# Side-chain replacements in a minibinder against a Rhodobacterales isomerase

A cysteine set among alanines marks the largely helical site considered here, on 5-carboxymethyl-2-hydroxymuconate isomerase from Rhodobacterales. All structures and binding changes below are computational predictions, and none has been confirmed by measurement.

Target sequence: MPNVKLFIDQTQYGQVEQGVSALLPELRDLLCRTLSVGPGACQIAVMPVMGLPDQPPINVEMQLMPKDGRTPDMLRQAGMDLRACLHAATGLHVAVRISALDPASYIALK

Starting binder sequence: HSSESIAREIRRLRRRIEFAERRIRNARRMLANSGNLSPFAVRLARRALRRTIRRLAELLARLAKVARK

Computed backbone of the complex, before any changes:
Amino acid sequence: MPNVKLFIDQTQYGQVEQGVSALLPELRDLLCRTLSVGPGACQIAVMPVMGLPDQPPINVEMQLMPKDGRTPDMLRQAGMDLRACLHAATGLHVAVRISALDPASYIALK
Amino acid sequence: HSSESIAREIRRLRRRIEFAERRIRNARRMLANSGNLSPFAVRLARRALRRTIRRLAELLARLAKVARK
């Protein structure tokens, strides 16, 4: 259910790609533990992007459905953990944004 | 195979080493203040940092080999 996108500045991508790729299964395990979901419910993708040089080189967007038990504290913990692990792997500034999807309008064709 | 090609490779390796060293310093500083992280995240972050340290050691070894030529 959690949908995670990692946007990495293209000028840094080649230097951090292997470390980030090695981390992806571990990040999925971290999210599954923190959010209490199975591994098939968490999707993570990495994309190189063009960005401004004075912005964080790594931006993480996580979207998920609201659910009983997904408190703001839990989501903040997941965000802090994600940011720390990616920073440890890359040494780069990481920004994280987490948003809830609207069940009334969200459509997923899987 | 040329002395210009060797010099170019040395400069490239030195740049990569400098970036890796800066990344390690930043990551260590962050982990020193990791009290708010879950225990699992701390273990993962430390593992990720160790991979970067291993990569730095590999780059240093490559530089030493190229510099002997």
């Amino acid at each position: 259910m959690p949908n995670v996108k990692l946007f990495i500045d293209q000028t840094q991508y080649g230097q951090v790609e292997q470390g980030v790729s090695a981390l992806l299964p571990e990040l999925r395990d971290l999210l599954c533990r923190t959010l209490s979901v199975g591994p098939g419910a968490c999707q993570i993708a990495v994309m190189p992007v063009m960005g401004l040089p004075d912005q964080p080189p790594i931006n993480v967007e996580m979207q998920l459905m609201p659910k009983d038990g997904r408190t703001p504290d839990m989501l903040r913990q997941a965000g802090m953990d994600l940011r720390a692990c990616l920073h440890a792997a890359t040494g780069l500034h990481v920004a994280v944004r987490i948003s809830a999807l609207d069940p009334a309008s969200y459509i997923a064709l899987k | 195979h040329s002395s210009e090609s060797i010099a170019r490779e040395i400069r490239r390796l030195r740049r990569r080493i400098e970036f890796a060293e800066r990344r390690i310093r930043n990551a260590r500083r962050m982990l020193a203040n990791s009290g708010n992280l879950s225990p699992f995240a701390v273990r993962l972050a430390r593992r990720a940092l160790r991979r970067t340290i291993r990569r730095l050691a590999e780059l240093l070894a490559r530089l030493a080999k190229v510099a002997r030529k």

The 69-residue binder presents two helices and their connecting loop to the surface around that cysteine, target C85. Each step makes replacements in the parent, the best binder so far.

Step 1. The replacements L37→F, F40→N, L44→N and R47→K together are predicted to worsen binding greatly. In the parent, loop residue L37 rests on target M80 and A84. On the second helix, F40 covers target D29, L30 and R33, L44 meets target E26 and C85, and R47 forms a salt bridge with E26. The variant cannot be placed reliably. Lost nonpolar surface may matter, but no single replacement can be blamed.

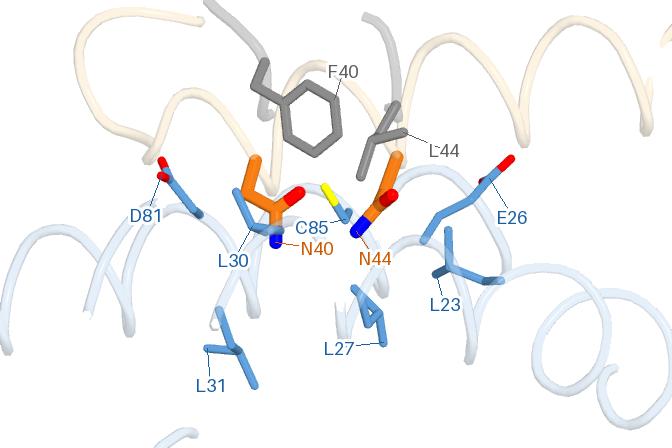
F40→N and L44→N near target E26, L30 and C85, overlaid on the parent's pose, with old side chains gray, new ones orange and target residues blue. Only one of the repeated predictions is pictured each time, with dashes for its possible hydrogen bonds; some don't hold up in repeat predictions, and the text doesn't count them.

Step 2. The modelled interaction of the L37→Y variant loses strength against the parent. Tyrosine still lies on target M80 and A84, but binder M30 loses target H87 and A88, and binder A48 loses target A89. Despite new contacts near target T90, the larger ring may seat the helices less well.

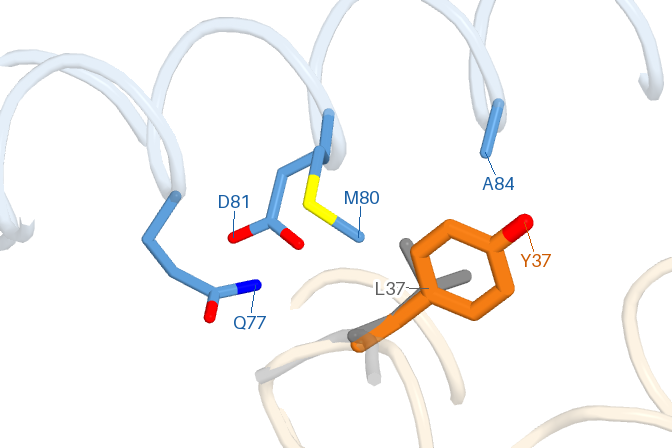
L37→Y with target M80, D81 and A84.

Step 3. By the model's reckoning, the A45→G variant is a weaker binder than the parent. Alanine on the second helix only grazes target C85 and A88, and glycine makes no lasting contact. Binder N26 also loses its hydrogen bond to the target G91 backbone. Removing the methyl group probably leaves a gap, and glycine generally destabilizes helices.

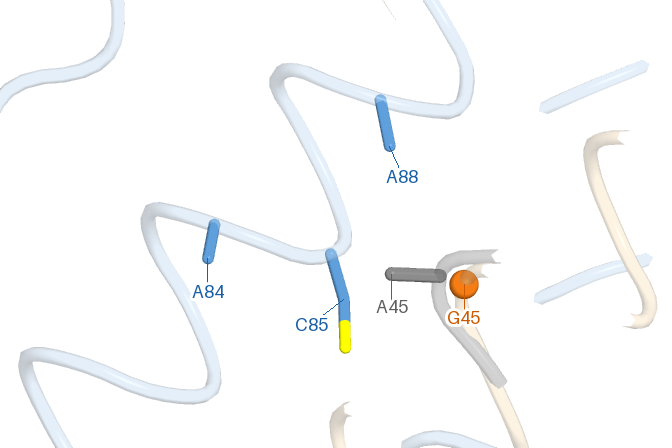
A45→G with target A84, C85 and A88.

Step 4. Consider S38→Y, which is expected to worsen binding. This loop serine hydrogen-bonds to target D81 through backbone and side chain alike, whereas tyrosine keeps only the backbone interaction. A new bond from binder R55 to target Q18 evidently does not compensate. A short hydroxyl side chain seems better placed to reach the carboxylate.

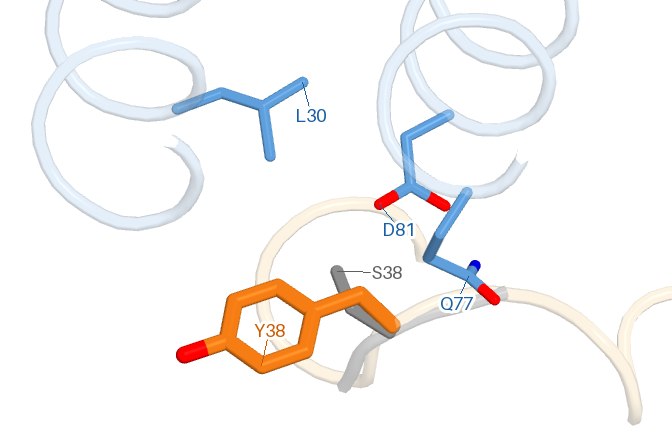
S38→Y with target L30, Q77 and D81.

Step 5. Against the parent, A45→V likely wins on predicted binding. Where alanine hardly reached the target, valine sits against target A84 and A88. Its extra methyl groups plausibly fill the space above these small residues, outweighing the loss of binder N26's bond to target G91. The replacement is carried forward.

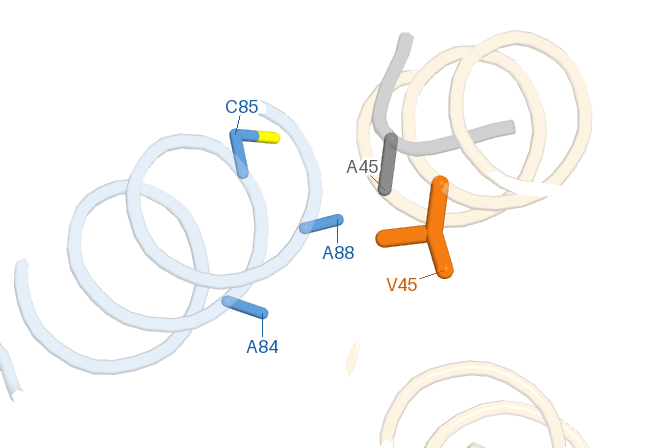
A45→V with target A84, C85 and A88.

Step 6. Where R23→M, M30→Q, L44→Q and A48→L are made together, computed affinity falls steeply. On the parent's first helix, R23 hydrogen-bonds to the backbone of target A88 and A89, and M30 lies across target A84, H87 and A88. Binder L44 and A48 meet target C85 and A88, respectively. No dependable bound arrangement emerges, so the individual effects are unresolved.

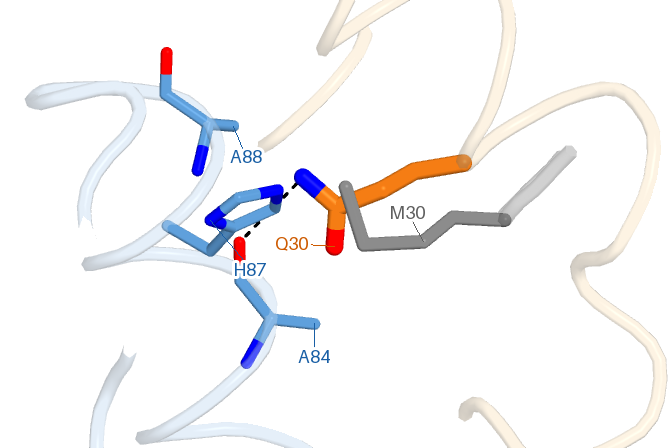
M30→Q with target A84, H87 and A88.

Step 7. With M30→Q alone, predicted binding holds. Glutamine gives up methionine's contacts with target H87 and A88, but stays against A84 and hydrogen-bonds to its backbone. The exchange appears about even, so this replacement by itself does not explain step 6. The parent keeps M30.

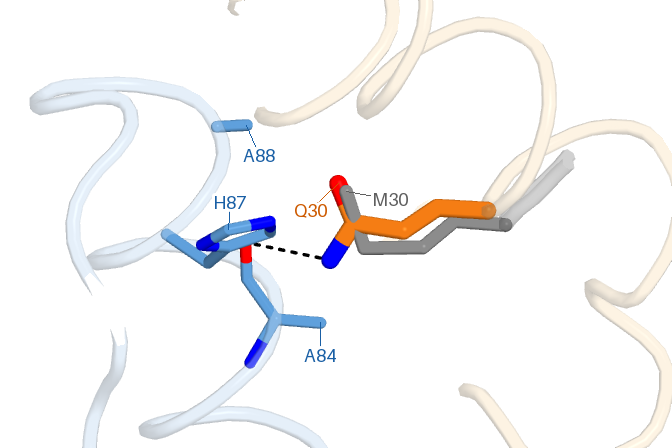
M30→Q with target A84, H87 and A88.

Step 8. The interaction made by L37→Y, now in the V45 background, is computed to lose strength against the parent. Leucine here touches target A84, and tyrosine adds M80. As in step 2, however, binder M30 parts from target H87 and A88. The repeat suggests that a ring in this loop position disturbs neighbouring packing, even while adding contact of its own.

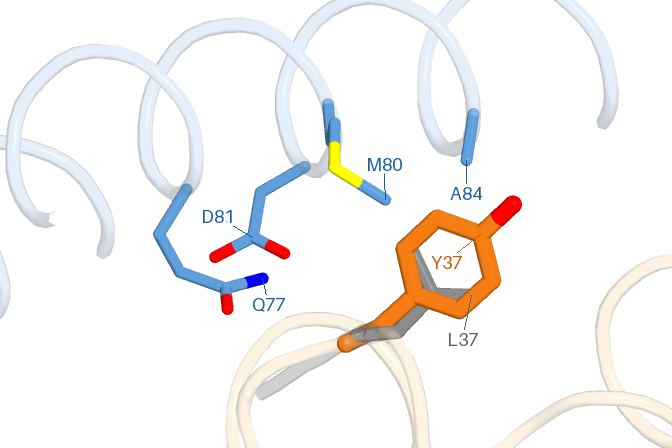
L37→Y with target Q77, M80 and A84.

Step 9. In the model, the variant carrying F19→S, S38→R, A41→W and L44→K is a much weaker binder than the parent. Previously, binder F19 touches target G91, S38 and A41 engage target D81, and L44 meets target E26 and C85. The variant has no trustworthy placement. Crowding near D81 or a charge beside C85 could contribute, though neither is tested separately.

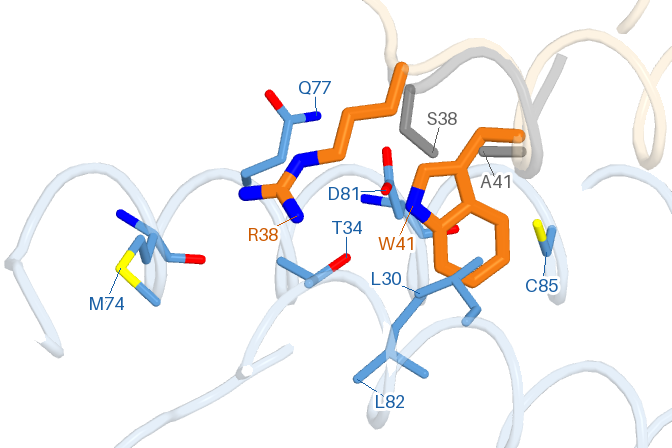
A41→W and S38→R near target L30, Q77 and D81, overlaid on the parent's pose.

Step 10. Consider V45→W, which is predicted to worsen binding severely. Valine fits against target A84 and A88, whereas the tryptophan variant yields no convincing complex. Taken with glycine and alanine, this suggests a space that rewards modest filling but cannot hold an indole ring.

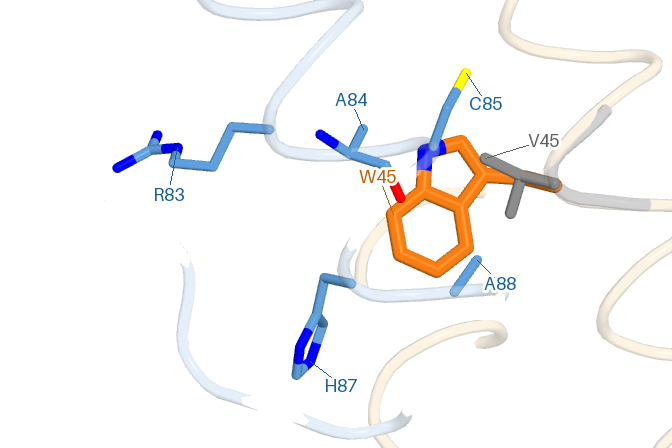
V45→W near target A84, C85 and A88, overlaid on the parent's pose.

Step 11. Against the parent, R23→Y loses on modelled binding by a wide margin. Arginine lies along target T90 and G91 and donates hydrogen bonds to the backbone of A88 and A89. Tyrosine touches those alanines without bonding to them, and contacts with target H87, M80 and D29 disappear elsewhere. Carbonyl groups at a helix end probably favor arginine's flexible, positively charged donor.

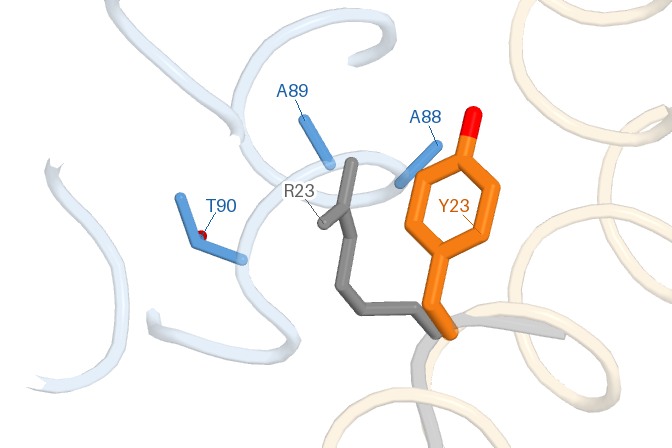
R23→Y with target A88, A89 and T90, the parent overlaid on the variant's pose.

Step 12. Where L44→I is made, the binder's expected affinity is preserved. Isoleucine retains target E26 and C85 and adds L30, while binder F40 loses target D29. Either branched, nonpolar shape seems to suit this patch. L44 stays.

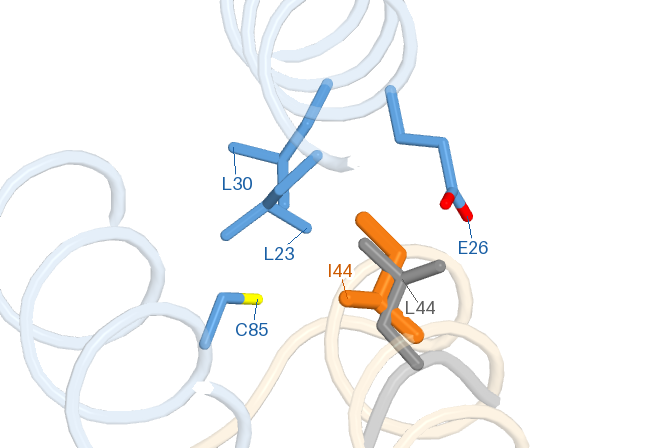
L44→I with target E26, L30 and C85.

Step 13. For F19→Y, on the first helix, computed binding holds. Phenylalanine touches target G91, whereas tyrosine lies against target Q15 and T90 and hydrogen-bonds to Q15 and the T90 backbone. These bonds bring no clear gain, perhaps because water serves equally well at the interface's edge. The parent is unchanged.

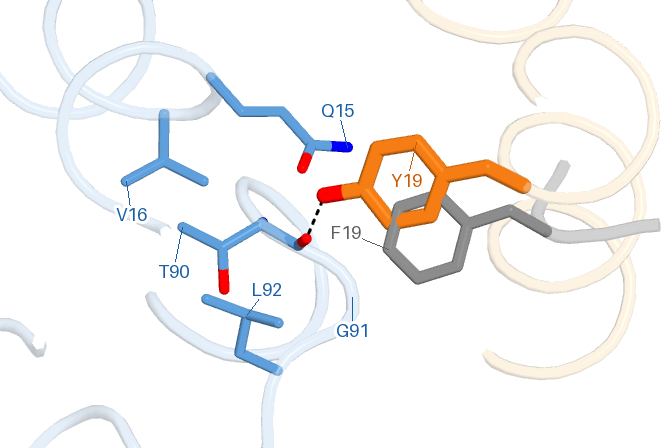
F19→Y with target Q15, T90 and G91.

Step 14. The interaction made by the variant combining F19→V, R23→G, A41→N and R47→Y is predicted to lose a great deal of strength. The side chains replaced had met target G91, the A88–A89 backbone, D81 and E26, respectively. The model finds no reliable docking. Loss of R23 is a plausible contributor given step 11, but the other replacements may share responsibility.

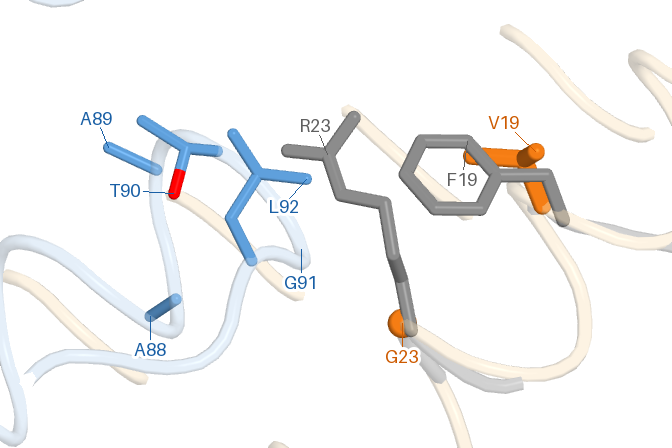
R23→G and F19→V near target A88, A89, T90 and G91, overlaid on the parent's pose.

Step 15. By the model's reckoning, the F19→L variant is about as good a binder as the parent. Leucine loses the contact with target G91 and forms no persistent substitute. Together with the tyrosine result, this implies that position 19 contributes little. The replacement is not retained.

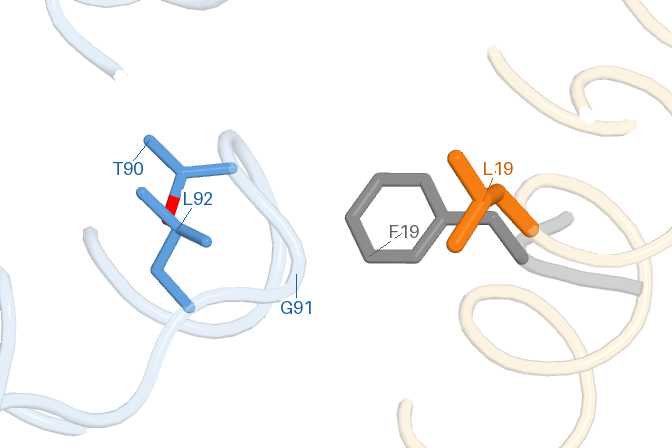
F19→L with target T90, G91 and L92.

Step 16. Consider A48→I, which is expected to improve binding. Alanine on the second helix reaches only target A88, while isoleucine spans target L23, C85, A88 and A89. Binder L44 also gains L23, although F40 loses target D29 and L30. The larger side chain probably fills a nonpolar groove between target helices. This variant becomes the parent.

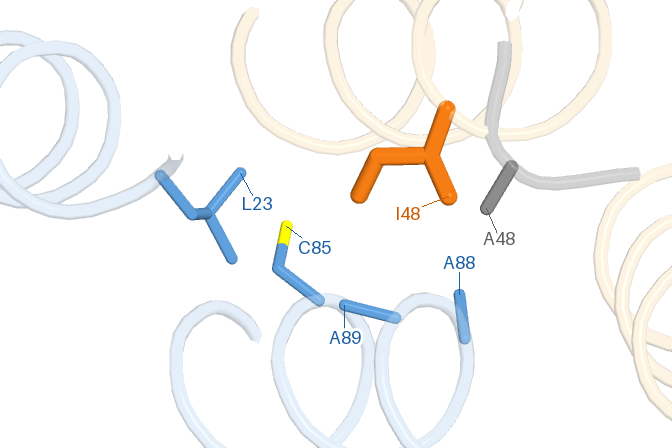
A48→I with target L23, C85, A88 and A89.

Step 17. Against the parent, the combination F19→Q, R22→A, N26→A and F40→M likely wins on predicted binding. Binder M40 covers target D29, L30 and R33, where phenylalanine had kept only R33. On the first helix, A26 settles against target H87, which asparagine merely brushed. A22 skims target G91, where arginine had no stable contact, and Q19 keeps target Q15 but not T90. Binder R23 gains hydrogen bonds to Q15 and loses that to the target A89 backbone. Flexible methionine and helix-favoring alanines may help, but credit cannot be divided. All four are kept.

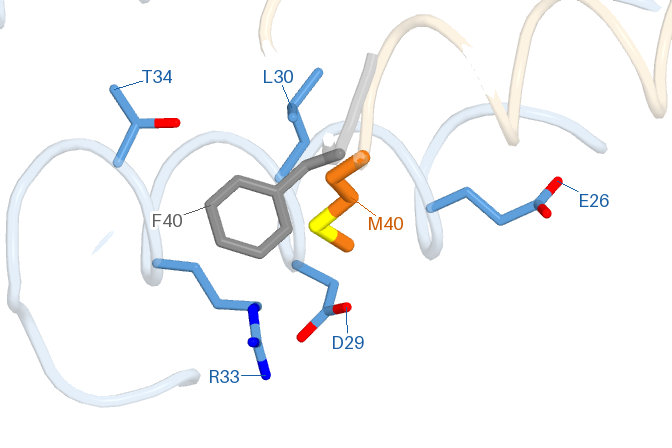
F40→M with target D29, L30 and R33.

The best design overall carries F19→Q, R22→A, N26→A, F40→M, A45→V and A48→I. It is predicted to bind far better than the starting design, and its interface is modelled with confidence.

Final binder sequence: HSSESIAREIRRLRRRIEQAEARIRAARRMLANSGNLSPMAVRLVRRILRRTIRRLAELLARLAKVARK

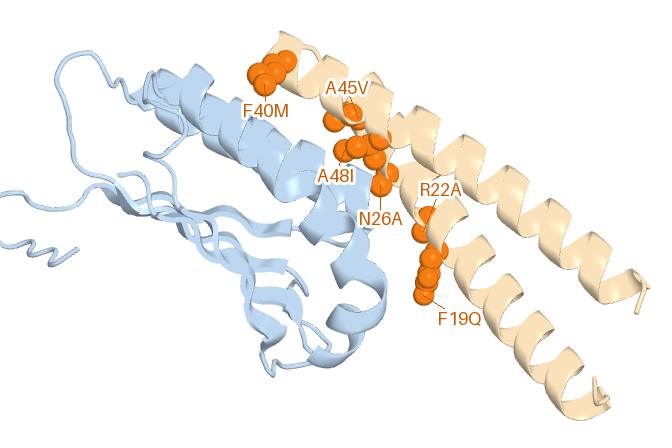
The final complex, with the target pale blue, the binder pale orange and side chains that differ from the start as orange spheres.

The predictions favor medium-sized nonpolar side chains over target L23, A84, C85, A88 and A89: valine at binder position 45, isoleucine at 48, and leucine or isoleucine at 44. Around this core they favor leucine at 37 against target M80 and A84, serine at 38 bonding to target D81, and arginine at 23 near the end of the helix bearing target A88. The final model also has binder M40 over target L30, A26 against target H87 and R47 paired with target E26, though none is tested alone. Binder position 19 tolerates several side chains, and 30 accepts methionine or glutamine. The choices to avoid, by these predictions, are glycine or tryptophan at 45 and tyrosine at 23, 37 or 38. Every combination that made position 44 polar also fared badly, although that cause is not isolated.